# Side chains at the interface of a YbaQ minibinder

The surface this minibinder covered on YbaQ, a putative bacterial helix-turn-helix transcriptional regulator, combined an acidic helix, a hydrophobic patch and loops with exposed backbone groups.

Target sequence: MADFNPIHPGEVLLEDFMRPMGLTRYALAKALGVTQVRIGEIVHGKRAISPDTALRLARYFGTSAEFWVNMQAAYELELARSTLGATIADQVSPRAA

Starting binder, 63 residues: HKTVKERFEALIELYKDDPEVVKNLKKIAKSPDAEKLVRKLEFFKDNPEDIKILVKGIAIAVQ

Structure prediction before any mutation:
């Protein structure tokens, strides 16, 4: 029963926004005032959605900026749990109350 | 706990006053990817304006 299935911010941008709207990386980059390289890296998971990019995406797509920022944070936390969780549990004990 | 069907029904009840959102949720619920997609939608369920935009994009993607 595998349930490691993070919401990937770049995947959401590509599959749930760009593709349904027929937006190329070029068109989105131009609309946001950023480079195609930045958009490409985001959709391939090589670059985080920064607050700056989240504000641009929110204004362009009509979402909240929190939509993008919170998705990115949740992705990073879930990834950290899966890759570092055992190490952290070994190194850090809960504070005795 | 809840089945995928029950989880979509809860989302539909939550957004019952928005026919377009309900229509899109029903389409998404029929998708082979419904289990993955319901998790995504539940993450954003408390953000009504964001969910409206998201379900529209997902519904187009799954057809």
């Amino acid at each position: 029963m595998a349930d490691f299935n993070p919401i990937h911010p770049g995947e959401v941008l590509l599959e749930d926004f760009m593709r349904p709207m027929g937006l190329t990386r070029y068109a989105l980059a131009k609309a946001l005032g950023v480079t195609q390289v930045r958009i490409g890296e985001i959709v391939h998971g090589k670059r985080a959605i920064s607050p700056d990019t989240a504000l641009r995406l929110a204004r362009y797509f009509g979402t909240s900026a929190e939509f993008w920022v919170n998705m990115q944070a949740a992705y990073e936390l879930e990834l950290a749990r899966s890759t570092l969780g055992a190490t952290i549990a070994d190194q850090v004990s809960p504070r005795a109350a | 706990h809840k089945t995928v069907k029950e989880r979509f029904e809860a989302l539909i009840e939550l957004y019952k006053d928005d026919p377009e959102v309900v229509k899109n949720l029903k389409k998404i619920a029929k998708s082979p990817d419904a289990e993955k997609l319901v998790r995504k939608l539940e993450f954003f369920k408390d953000n009504p304006e964001d969910i409206k935009i998201l379900v529209k994009g997902i519904a187009i993607a799954v057809q």

Binder helix 3 lay against target residues including I7, E11, D16 and M71, while helix 4 covered target F17, P20, F67 and the loop from G62 to S64. All structures and binding effects described here were computed, not measured.

Each design was made from the best one so far, called the reference, and compared with it. Residues belong to the binder unless marked as the target's.

## Design 1: D50L

D50L, in helix 4, ranked worse than the starting binder. D50 had hydrogen-bonded to the backbone and side chain of target S64 and rested against target F67. Leucine's side chain cannot form those bonds, a plausible cause, although the variant could not be placed reliably on the target.

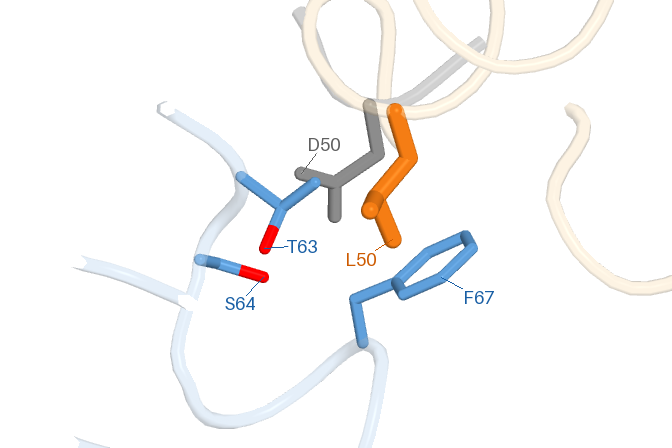
D50L overlaid on the reference pose, with the old side chain gray, the new one orange and target T63, S64 and F67 blue. Only one of the repeated predictions is pictured each time, with dashes for its possible hydrogen bonds; the description keeps to bonds found in a majority of the models.

## Design 2: L37H

With L37H, in helix 3, predicted binding was much stronger. Neither side chain made lasting contact with the target. Nearby, R39 gained a hydrogen bond to target N5, and K40 lost its packing against target V12. Histidine may have altered how the helix sat, but the contacts did not explain so large a gain. This design became the reference.

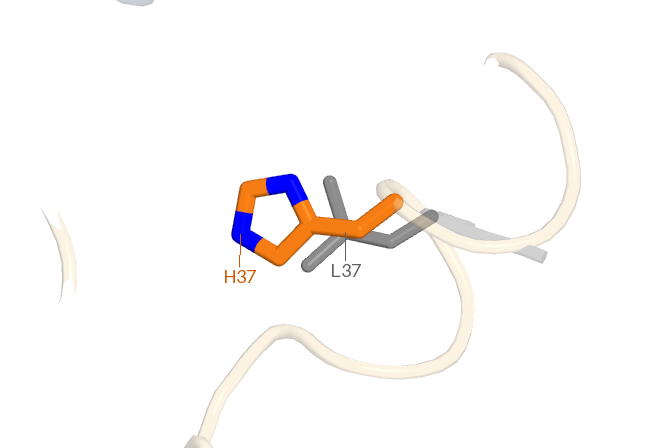
L37H, with no target residue close enough to be drawn.

## Design 3: D18N/F43V

D18N/F43V ranked far worse. In helix 3, the ring of F43 had reached target I7, N70, M71 and A74, whereas the shorter valine held none of these contacts. R39 also lost its new bond to target N5. Position 18, in a loop, stayed off the interface, so the lost packing was the likelier cause, though this pair could not establish that.

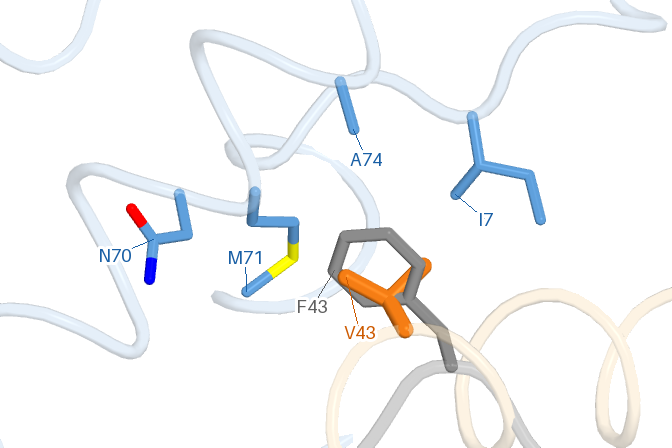
F43V beside target I7, N70, M71 and A74.

## Design 4: F44I

F44I left predicted binding about the same and was not kept. F44, in helix 3, had touched target F67 and M71. Isoleucine retained only the first contact, suggesting that this site could do without an aromatic ring. R39 again lost its added bond to target N5, so that bond alone seemed to matter little.

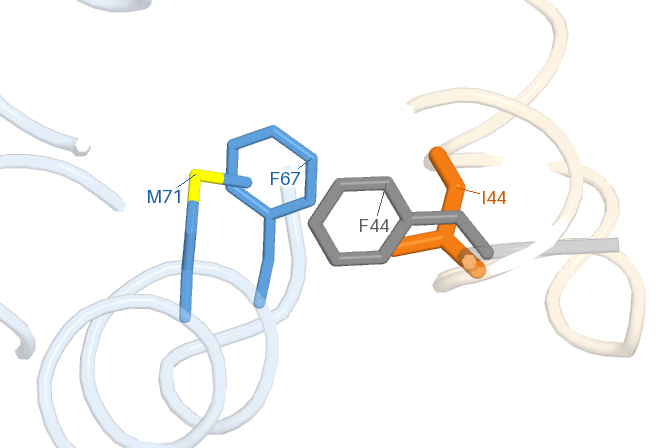
F44I with target F67 and M71.

## Design 5: F44V/D50M

F44V/D50M was predicted to diminish binding sharply. No reliable bound arrangement emerged, leaving the new contacts unknown. Valine offered less surface for target F67 and M71, and methionine lacked the carboxylate that had bonded to target S64. The result echoed D50L, but the two changes were not separated.

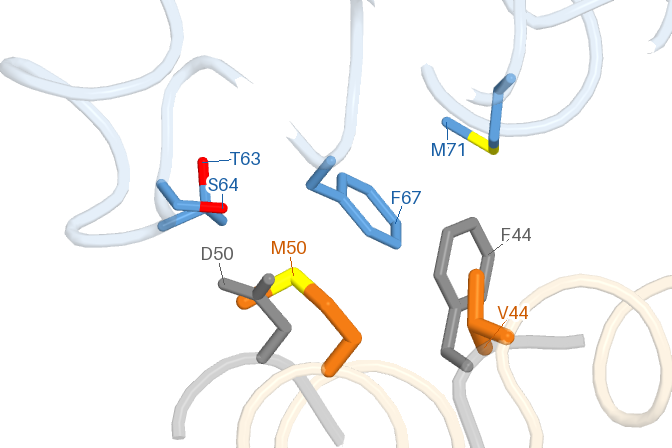
F44V/D50M with target T63, S64, F67 and M71.

## Design 6: K40R/I60F

Predicted binding was far weaker with K40R/I60F. K40, in helix 3, had lain against target I7 and formed a salt bridge with target D16. Arginine kept both, added packing with target E11 and V12, and bridged to target E11 and E15. In helix 4, phenylalanine touched target P20 as I60 had.

K36 also gained a salt bridge to target E15, but R39 lost its hydrogen bonds to target N5, including the backbone bond. Exposed salt bridges often contribute little because their charges must shed water, so the additions may not have repaid that loss. Either change could have been responsible.

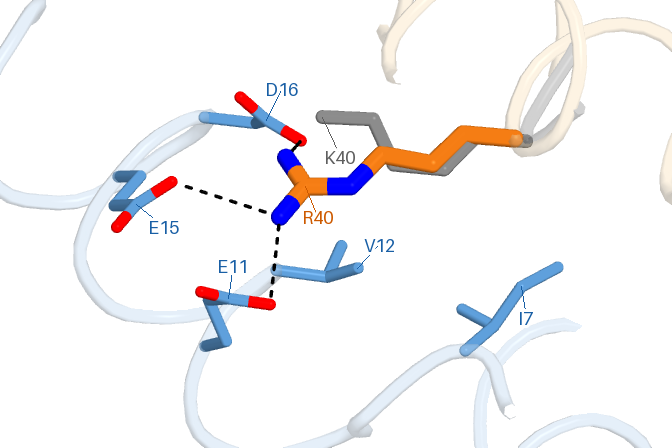
K40R among target I7, E11, V12, E15 and D16.

## Design 7: K40Q/I58V

K40Q/I58V ranked far below the reference. Both original residues had met target D16, K40 through a salt bridge and I58 through packing from helix 4. Glutamine removed the positive charge, and valine shortened the hydrophobic side chain. A poorer match to the acidic helix was plausible, but the modelled placement was too uncertain to confirm it.

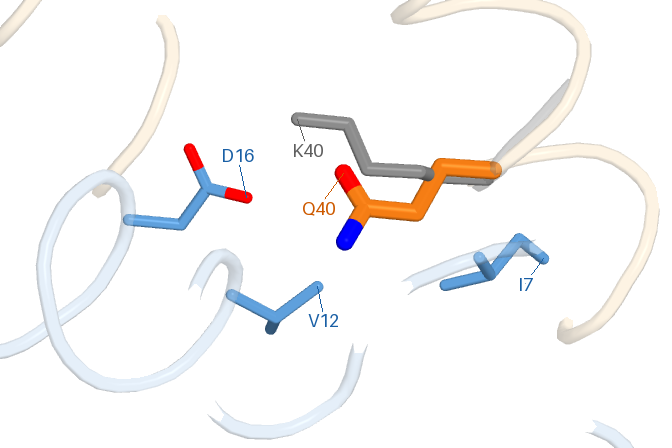
K40Q overlaid on the reference pose, with target I7, V12 and D16.

## Design 8: F43V

On its own, F43V greatly weakened predicted binding. Valine only grazed target I7 and no longer reached target N70, M71 or A74, while R39 lost its added bond to target N5. This change was therefore enough to account for design 3. With the surrounding residues as they were, valine apparently left the patch poorly filled.

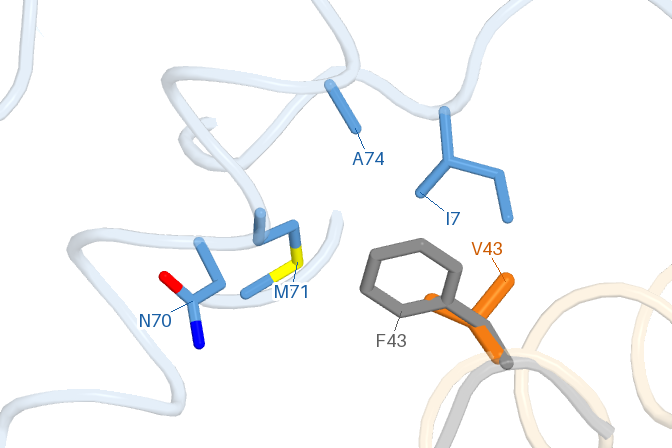
F43V near target I7, N70, M71 and A74.

## Design 9: D18N/E49T

D18N/E49T was predicted to boost binding. Position 18 remained off the interface, and T49, in helix 4, brushed target G62, whereas glutamate had made no stable contact. Each change removed a negative charge, which may have eased repulsion from the acidic target, but neither could be credited alone. Both joined L37H in the new reference.

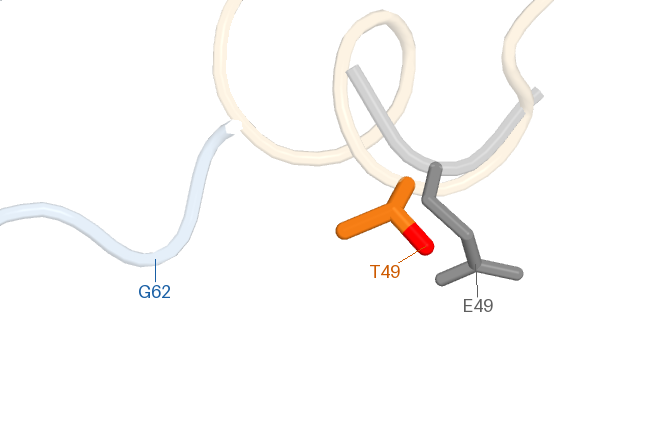
E49T beside target G62.

## Design 10: F43V/V55A

F43V/V55A ranked worse than the updated reference. The broad packing of F43 again shrank to a light touch on target I7, which probably explained the decline. Position 55, in helix 4, made no lasting target contact as valine or alanine, and its contribution was unresolved.

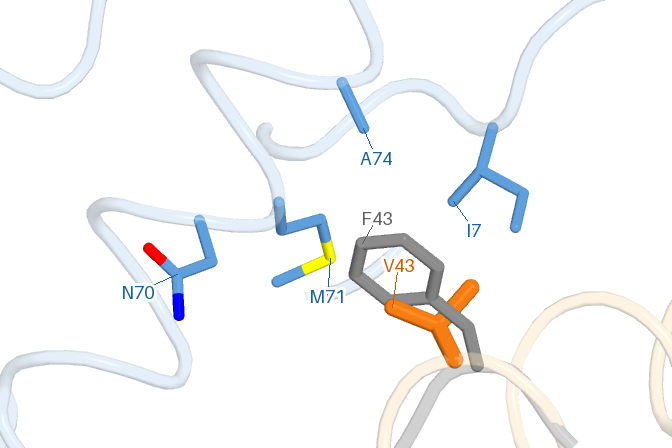
F43V with target I7, N70, M71 and A74.

## Design 11: F44M/I53Q

Predicted binding weakened with F44M/I53Q. M44 kept contact with target F67 but not target M71. In helix 4, I53 had nestled against target F17, G62 and T63, and glutamine retained only the last. A polar amide probably suited the aromatic target F17 less well. Losing the target M71 contact had been tolerated in design 4, making I53Q the likelier cause.

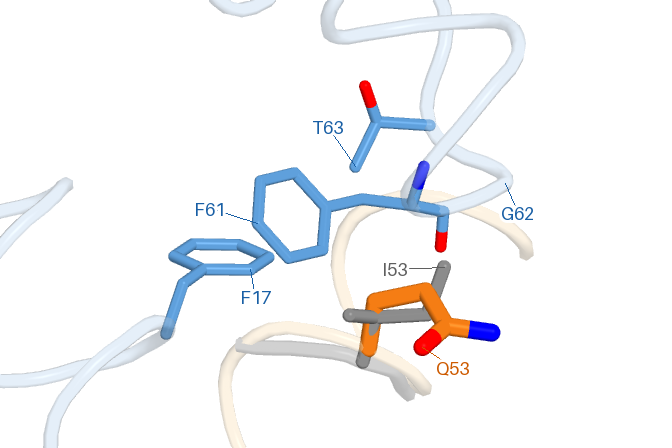
I53Q with target F17, F61, G62 and T63.

## Design 12: G57L/A61E

G57L/A61E, both in helix 4, ranked worse. G57 had only skimmed target D16 and P20, and A61 target E15 and P20. Leucine now pressed against target F17, P20 and M21, and glutamate against target R19 and P20, but L54 lost contact with target D16. The added bulk may have shifted the helix, or the added negative charge may have been unfavorable near the acidic surface.

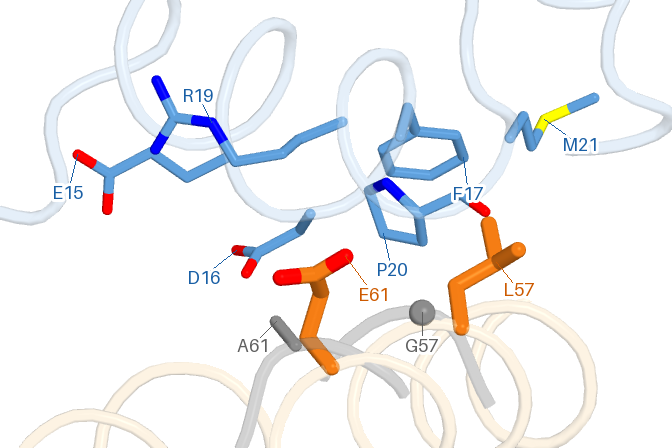
G57L/A61E with target E15, D16, F17, R19, P20 and M21.

## Design 13: I53Q/G57V

I53Q/G57V brought a large drop in predicted binding. Q53 hydrogen-bonded to the backbone of target F61 and still touched target T63, but gave up target F17 and G62. V57 reached target F17 and M21. A61 replaced I60 against target P20, and L54 again left target D16. That last loss accompanied both replacements of G57, suggesting that a side chain there disturbed the seating of helix 4, although neither was tested alone.

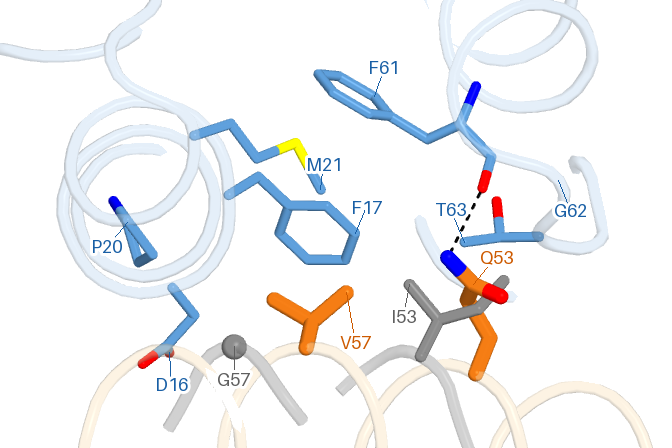
I53Q/G57V with target D16, F17, P20, M21, F61, G62 and T63.

## Design 14: H37Q/F44V

H37Q/F44V ranked much worse. The pair removed the histidine that had helped in design 2 and shrank the side chain facing target F67 and M71. Without a dependable model of the complex, contacts could not show which change mattered.

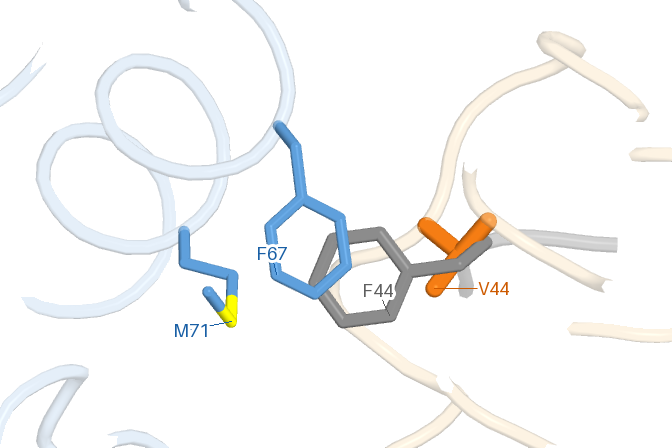
F44V with target F67 and M71.

## Design 15: R7Q/F44V

R7Q/F44V ranked about level with the reference, which stayed in place. Position 7, in helix 1, had no stable target contact before or after. V44 kept target F67 and lost target M71, while K40 regained target V12. Valine's acceptability here pointed toward H37Q in design 14, and D50M in design 5, as the more damaging changes.

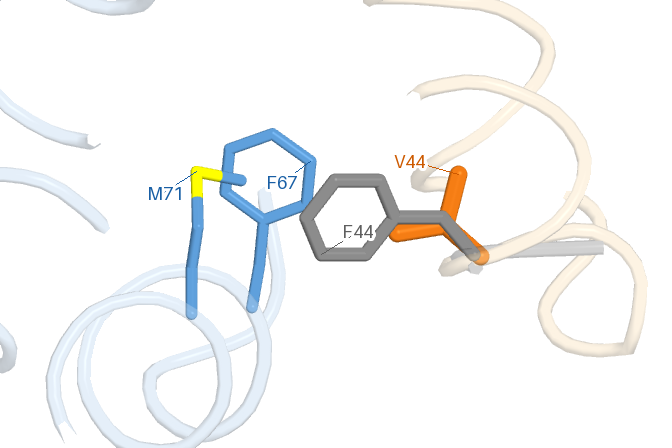
F44V beside target F67 and M71.

## Design 16: F44V/K52E

Predicted binding was essentially unchanged by F44V/K52E, and the pair was not carried forward. V44 again touched only target F67, and K40 picked up target V12. Position 52, in helix 4, stayed off the interface. The tolerated charge reversal there cautioned against explaining design 9 by net charge alone.

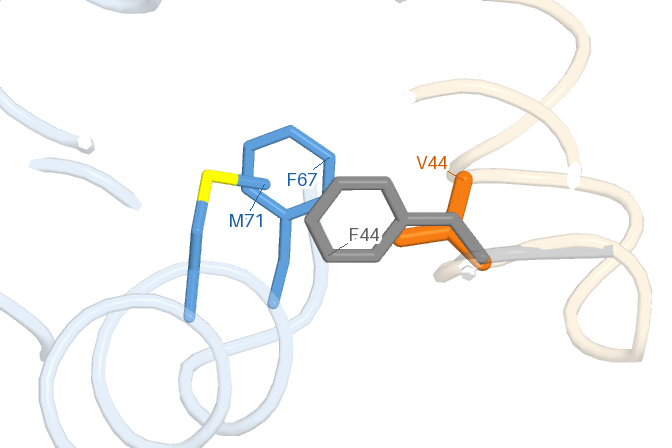
F44V near target F67 and M71.

## Design 17: F43V/F44I

F43V/F44I ranked better and became the reference. This time V43 packed against target N70, M71 and A74, and I44 held both target F67 and M71. Target I7, no longer covered by position 43, was taken up by K36 and R39, while K40 gained target V12.

On an earlier reference, F43V alone had been very unfavorable and F44I neutral. Removing both neighboring rings may have let helix 3 settle closer, bringing the short valine within reach of the target.

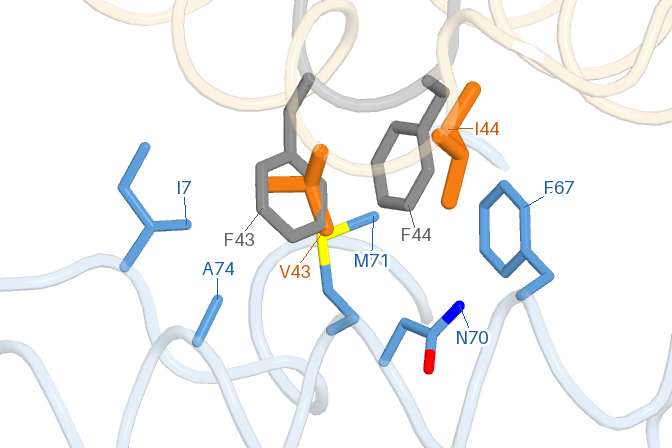
F43V/F44I with target I7, F67, N70, M71 and A74.

## What the predictions favor

Design 17 was the best overall. It carried D18N/L37H/F43V/F44I/E49T, ranked far better than the start and had a confidently modelled interface.

Final sequence: HKTVKERFEALIELYKDNPEVVKNLKKIAKSPDAEKHVRKLEVIKDNPTDIKILVKGIAIAVQ

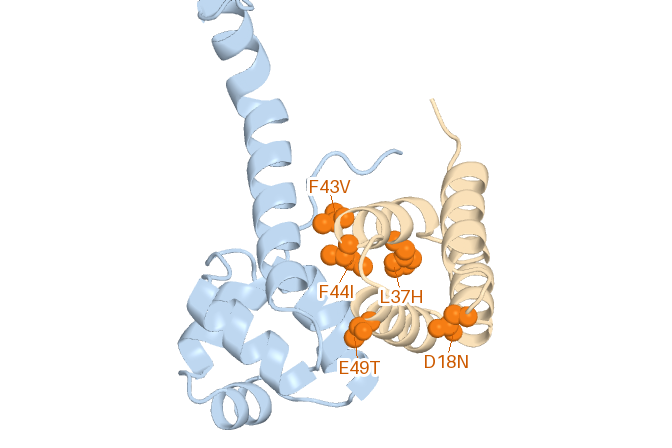
The final complex, with the target pale blue, the binder pale orange and side chains that differ from the start as orange spheres.

The predictions favored a hydrophobic center, with positions 43 and 44 fitted as a pair over target F67, N70, M71 and A74. Valine with isoleucine ranked best, whereas valine beside F44 consistently ranked worse. I53 supplied nonpolar packing against target F17, and L54, I58 and I60 extended the contact along helix 4.

Around that center, the favored designs kept K36 and K40 opposite target E11 and D16, R39 bonded to the backbone of target N5, and D50 bonded to target S64. They also carried H37 and the uncharged N18/T49 pair, despite little direct contact.

The predictions argued against a hydrophobic residue at 50. From paired changes only, they also discouraged replacing H37 or K40, placing glutamine at 53, and enlarging 57 and 61. Added contacts tended not to help when they came at the expense of those already seating the helices.